Minibinder design against a Modestobacter carboxypeptidase regulatory-like domain-containing protein

The chemical problem at this site was to cover a long, largely nonpolar surface while accommodating the charged groups scattered along it. The target, a carboxypeptidase regulatory-like domain-containing protein from Modestobacter, offered helices rich in leucine, valine and alanine, bordered by loops and strands.

Target sequence: MSTSDLPDDELVRRLARAVAVHDPVPPELLAFAREAFTWRTVDAELAELVADSRETAGAGLRGPSDVRLLTFSAGDQQLDLELLVDGATRRLVGELTPAGPAHVVVEHAGGTLTEDADELGRFLVAGVPPGRIRVRCEPAGGTAVVTPWLDD

Starting binder, a 92-residue helical protein: DELDEFFEFLASLLSEYRPEIVADYLRYGIFDYLEDRIVDSVVRRAKRLASSGSEGAKFRSIIEEMSEEELKRIVRIMYRIMSERLDRYLER

In silico complex, binder last:
Amino acid sequence: MSTSDLPDDELVRRLARAVAVHDPVPPELLAFAREAFTWRTVDAELAELVADSRETAGAGLRGPSDVRLLTFSAGDQQLDLELLVDGATRRLVGELTPAGPAHVVVEHAGGTLTEDADELGRFLVAGVPPGRIRVRCEPAGGTAVVTPWLDD
Amino acid sequence: DELDEFFEFLASLLSEYRPEIVADYLRYGIFDYLEDRIVDSVVRRAKRLASSGSEGAKFRSIIEEMSEEELKRIVRIMYRIMSERLDRYLER
């Protein structure tokens, strides 16, 4: 089990193979990089995707076809998102648990959108561009949570 | 191989920071300004996911048998490999 039994060059080769699973680099990475400017993402808890209606429902969704439901978990926190198609953009409706105010940031290739969650942890972000996004929630009384990058 | 699967798990966590790694390079011309923070964050997140009953739970025994320094060494090697790949991408 220990890596201490591996020669350094074998360890490096196996690690390189693991990293290569994530090739090719997404073509929009430079745009994300210009907009991803905060230390807060590095220090936030990475939420785990617990449920995604697109993956469980296949092409024939049981709910409206314009709605994607996502649930994320990070420690004692949960983030429920509804991503709604609204013409050329999306609306993001969210609820952070435990309830309470939070600063919400949606990162996308063109920049960021910001909103505040209310005392019940609820928020709405309009005008979300299509494509890859990342959501960060910074509750007033808790650890910040960030989602993985989400493909649209 | 369970160890290779563990390496892929760590690589997946690290890959989420690719925009920050590139942003660091675009601003400062080096890849290592955030390296220690990113390595620490990946190790912290791996430990949390392994203990939470999530997809990482199957790696709990591996993580518990490794020292924190060994985990950081592994992630730092991956960081350097990923930075080299990003550097080639950006030269285009």

All structures were modelled, so every binding effect below is a prediction rather than a measurement. Swapped residues belong to the binder, and the partners they touched belong to the target.

1. I74F and L86F enlarged two side chains in helix 4. Ile74 had rested against Thr3 and Leu15, and Leu86 against Val25. Predicted binding went down, and the starting design remained the current lead. The mutant could not be placed reliably on the target; one or both rings may have been too bulky.

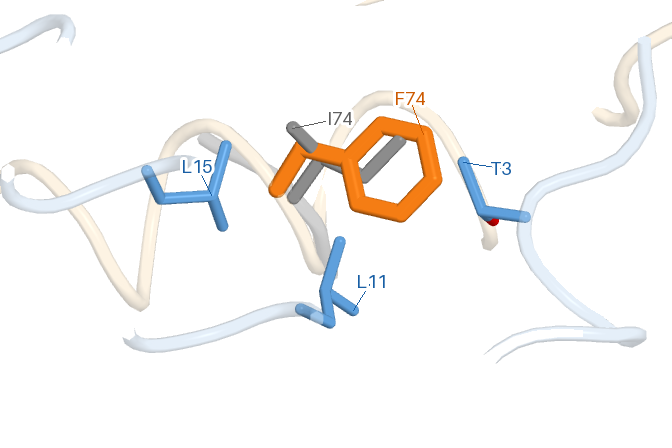
I74F near target Thr3, Leu11 and Leu15, with the mutant overlaid on the earlier pose (old side chain gray, new orange, target blue). Dashes in these pictures mark polar contacts in a single prediction; the discussion ignores those that don't recur across predictions.

2. L34P replaced a leucine lying against Trp39, and E65N a glutamate that grazed Met1. With these swaps, the binder was predicted to be neither appreciably tighter nor weaker, and the lead stood. Pro34 had no lasting partner, Asn65 still grazed Met1, and binder Arg27 left target Phe37 for the vicinity of the like-charged Arg40. The lost contacts apparently mattered little in this pose.

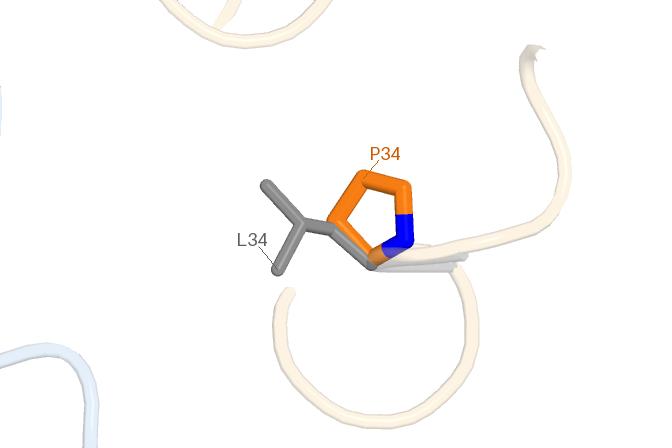
L34P, with the old binder overlaid on the new pose and no target residue near enough to draw.

3. D1S, Y33R and I81F changed Asp1, salt-bridged to Arg14; Tyr33, against Trp39; and Ile81, against Leu15, Ala16 and Val19. The set weakened the predicted interaction and was dropped. No dependable pose emerged. Crowding at position 81 was plausible, but so was the loss of either other contact.

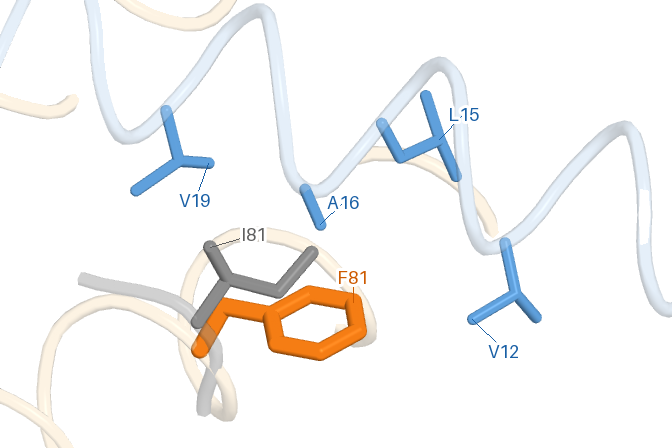
I81F beside target Val12, Leu15, Ala16 and Val19.

4. S41F replaced a serine hydrogen-bonded to the backbone of Val42, while I81V shortened the isoleucine on Leu15, Ala16 and Val19. The mutant was predicted to be far tighter and became the current lead. Phe41 lay across Leu46, Ala47 and Glu48, and Val81 kept only Ala16 and Val19. The pose shifted: binder Tyr17 and Glu20 reached target Pro148, Glu20 hydrogen-bonded to the backbone of target Trp149, and binder Ala23 eased off target Ala33. The ring probably buried new surface and the valine may have allowed closer seating, but neither swap was tested alone.

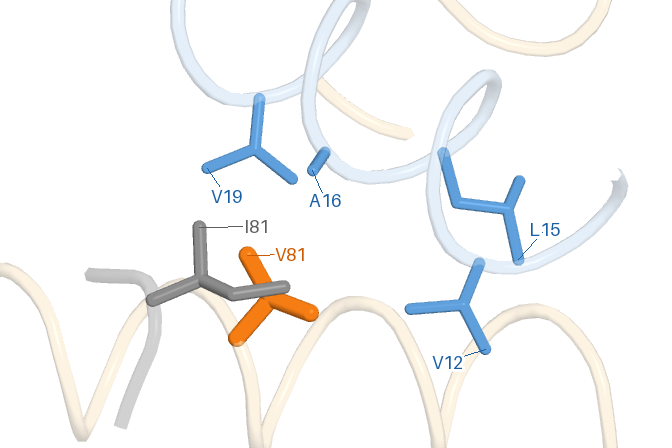
I81V beside target Val12, Leu15, Ala16 and Val19.

5. Y17W altered the tyrosine on Pro148. E65M and E70N removed glutamates that hydrogen-bonded to the backbone of Met1 and to the side chain and backbone of Thr3, respectively. The modelled grip loosened, and the lead was kept. Trp17 added Leu46 to its contacts, but Met65 only brushed Met1 and Asn70 had no steady partner. Losing the polar anchors on the target's N-terminus likely outweighed the extra packing.

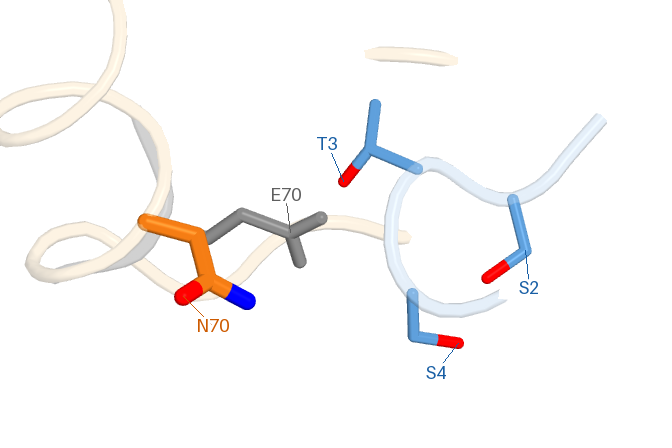
E70N beside target Ser2, Thr3 and Ser4.

6. E20D, L26V and M78Q came together. Glu20 had touched Leu46 and Pro148 and bonded to the Trp149 backbone, Leu26 had skimmed Ala33 and Phe37, and Met78 had covered Leu15 and Val19. The computed verdict was beneficial, and this mutant became the current lead. Asp20 kept the hydrogen bond and Pro148, trading Leu46 for packing on Trp149. Val26 settled on Ala33, and Gln78 retained both of methionine's partners. Binder Pro19, Leu34 and Ile62 gained target Arg132, Leu46 and Met1, respectively, while Ile74 lost Thr3. The shorter side chains at 20 and 26 may have fitted more snugly, though the credit could not be divided.

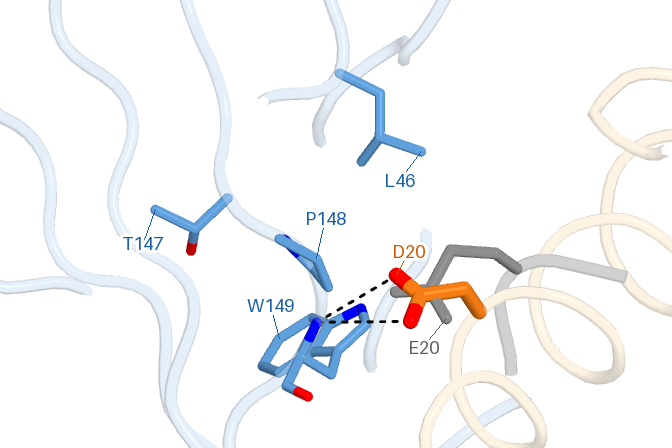
E20D beside target Leu46, Thr147, Pro148 and Trp149.

7. P19S, A23L and F41Y changed Pro19, nestled among Leu29, Phe32, Arg132 and Trp149; Ala23, just touching Ala33; and Phe41, on Leu46, Ala47 and Glu48. Predicted binding fell sharply, so none was kept. The model found no convincing placement. A polar serine in a largely nonpolar pocket, extra bulk at 23 and a hydroxyl on the ring were all possible causes.

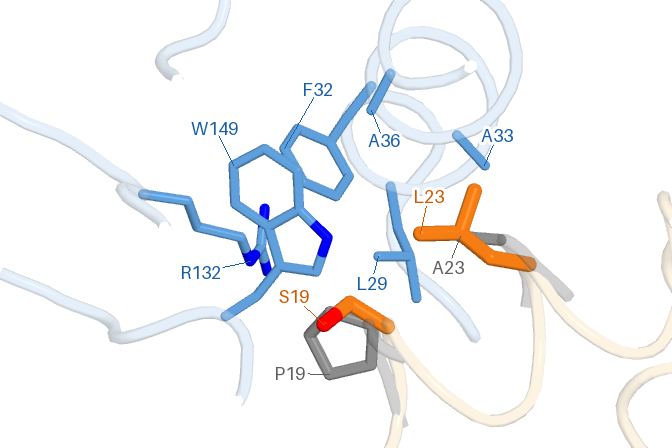
P19S and A23L, overlaid on the earlier pose, with target Leu29, Phe32, Ala33, Ala36, Arg132 and Trp149.

8. P19A trimmed the same proline, R27I replaced an arginine on Phe37, and V81I restored isoleucine over Ala16 and Val19. Once these were introduced, the binder was expected to be weaker, and the lead held. Ala19 touched only Trp149, while Ile27 kept Phe37. Ile81 regained Leu15, but binder Arg85 lost target Ala20. An underfilled proline pocket was a likely contributor.

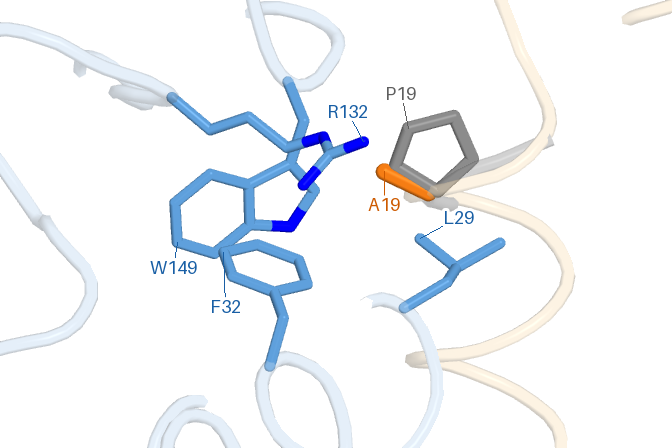
P19A beside target Leu29, Phe32, Arg132 and Trp149.

9. I77V and Q78F changed neighbours that both lay on Leu15, with Gln78 also on Val19. The pair greatly weakened the modelled interaction and was discarded. Val77 added Val12 and Phe78 added Ala18, but binder Glu8, Ala11 and Ser15 lost target Val21, Val19 and His22, respectively. Although helix 1 made other contacts, including a salt bridge from binder Arg18 to target Asp23, the ring may have wedged it out of position.

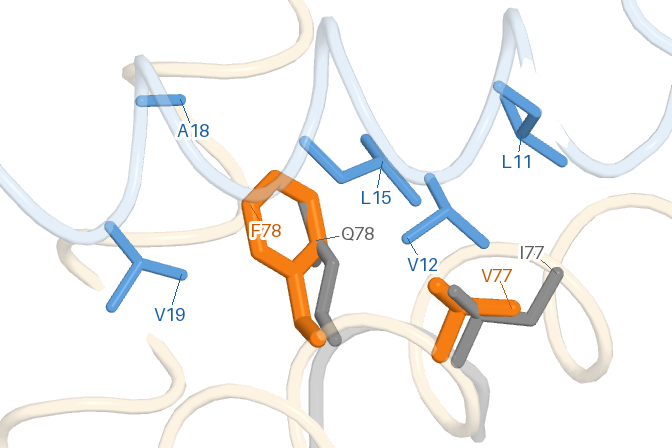
Q78F and I77V beside target Leu11, Val12, Leu15, Ala18 and Val19.

10. P19A and V81I, at the proline pocket and over Ala16 and Val19, were combined with L34R, at a leucine resting on Leu46. This mutant was predicted to be looser than the current lead, which stayed. Ala19 held Arg132 and Trp149 but again missed Leu29 and Phe32, and Ile81 again reached Leu15. Arg34 kept Leu46 but sat near target Arg134, so charge repulsion may have compounded the poorer pocket filling.

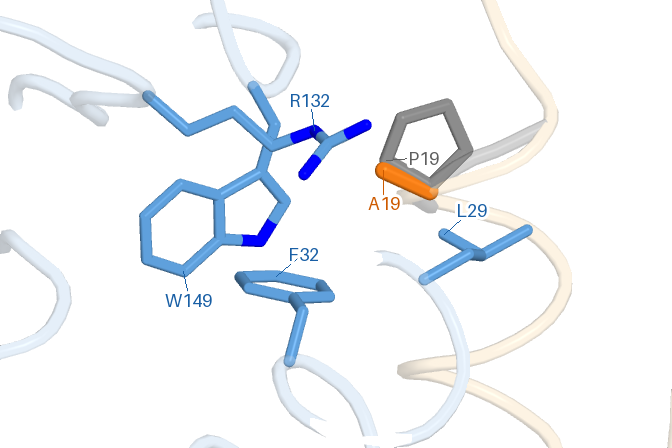
P19A with target Leu29, Phe32, Arg132 and Trp149.

11. R27I replaced the arginine on Phe37, and S51A a serine with no regular partner. The predicted grip loosened greatly, and the swaps were dropped. Ile27 hardly reached Phe37, Ala51 stayed unengaged, and binder Asp20 lost its packing on target Trp149, while a few contacts formed elsewhere. These changes did not clearly explain so large a loss.

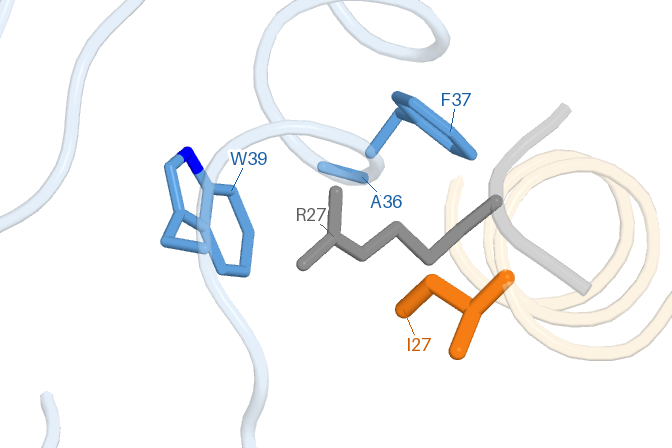
R27I beside target Ala36, Phe37 and Trp39.

12. S15Y enlarged a serine against His22, and R44K replaced an arginine salt-bridged to Glu48. The computed verdict was strongly detrimental, leaving the lead in place. Tyr15 touched Val19 as well as His22, but Lys44 scarcely met Glu48. Binder Leu34 and Met82 lost target Leu46 and Val19, respectively. Lysine's shorter reach and crowding by tyrosine could both have contributed.

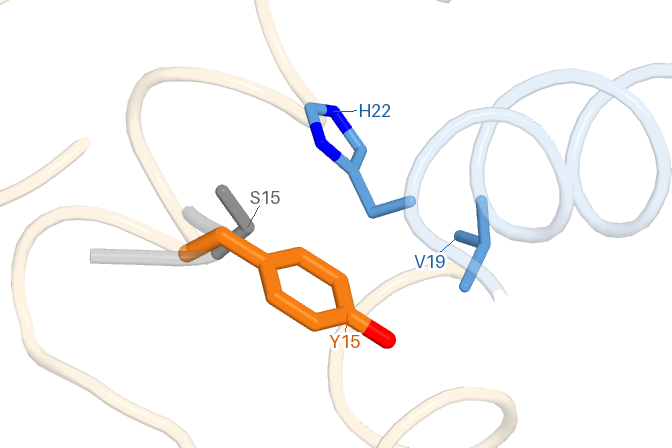
S15Y beside target Val19 and His22.

13. D4A removed a salt bridge to Arg14, and L90M changed the leucine on Leu30. Predicted binding dropped, and the lead was retained. Met90 kept Leu30, whereas Ala4 only grazed Arg14. Contacts around target His22 rearranged, and binder Ile62 left target Met1. The missing charge pair seemed the likelier cause.

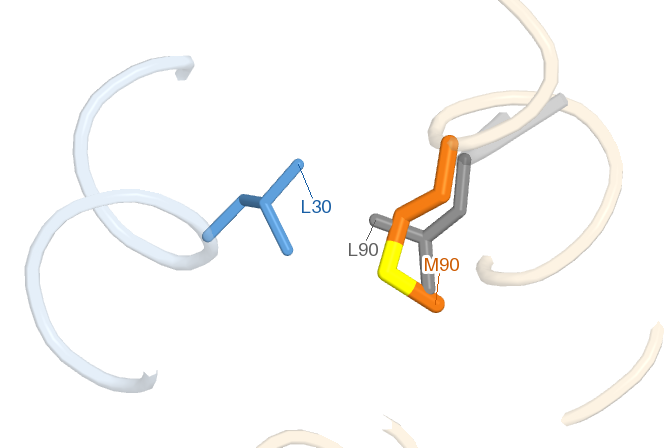
L90M beside target Leu30.

14. L49I changed a leucine against Glu55, and I74F the isoleucine on Leu15. With both in place, the binder was predicted to be much weaker, and neither was kept. As with the earlier Phe74 mutant, no trustworthy pose was found. That suggested too little room for a ring there, although the swap was never isolated.

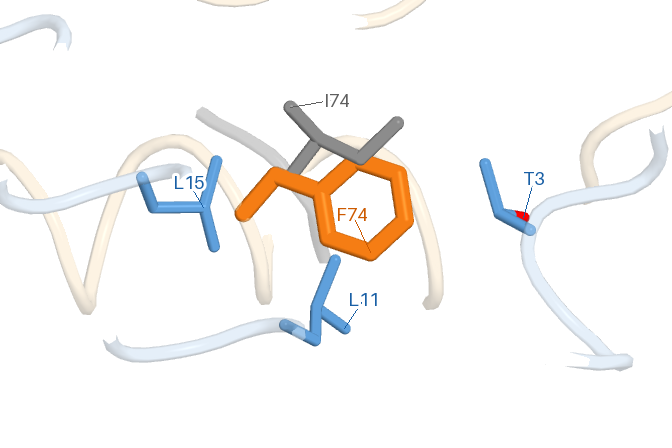
I74F beside target Thr3, Leu11 and Leu15.

15. Y33H changed a tyrosine that no longer had a steady partner, and M82L a methionine on Val19. The pair weakened the predicted interaction, and the lead stayed. His33 remained unengaged and Leu82 still touched Val19, so the contacts offered no explanation.

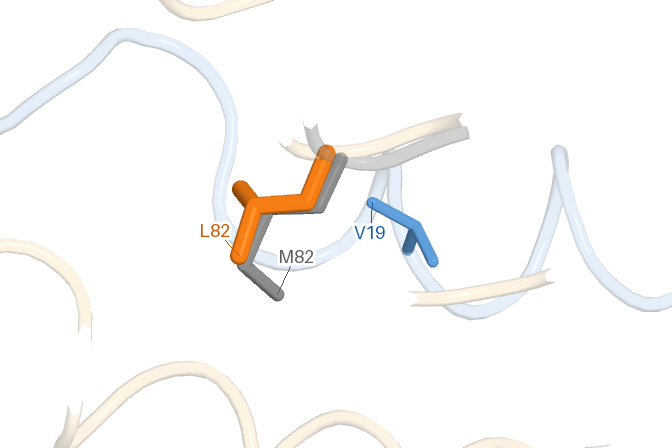
M82L beside target Val19.

The best design was mutant 6, carrying E20D, L26V, S41F, M78Q and I81V. It had a confidently modelled interface and was predicted to bind far better than the start.

Final sequence: DELDEFFEFLASLLSEYRPDIVADYVRYGIFDYLEDRIVDFVVRRAKRLASSGSEGAKFRSIIEEMSEEELKRIVRIQYRVMSERLDRYLER

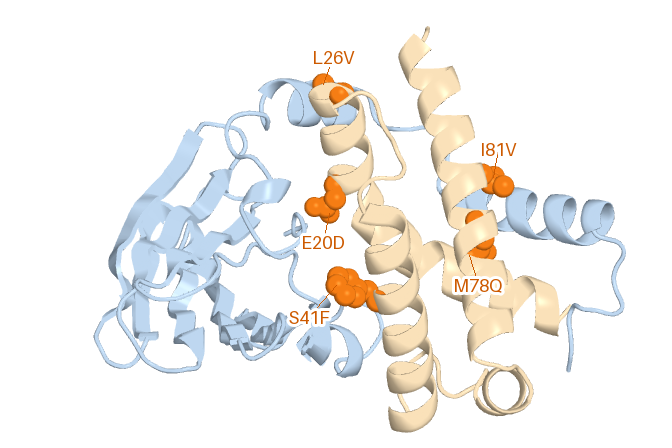
The final complex, with the target pale blue, the binder pale orange and side chains that differ from the start as orange spheres.

Since every mutant combined swaps, preferences at single positions remain inferences. The predictions favored compact or flexible side chains (binder Ile74, Ile77, Gln78, Val81 and Met82) against the target's Leu15, Ala16 and Val19. They favored aromatic Phe41 across target Leu46 to Glu48, small Val26 on target Ala33, and Pro19 filling the pocket beside target Trp149, with Asp20 bonding to that tryptophan's backbone. Around this packing, they favored keeping binder Asp4 and Arg44 paired with target Arg14 and Glu48, and binder Glu65 and Glu70 on the target's N-terminus. They argued against phenylalanine at binder positions 74, 78 and 81, tyrosine at 15, isoleucine at 27, alanine or serine at 19, and a positive charge near target Arg134.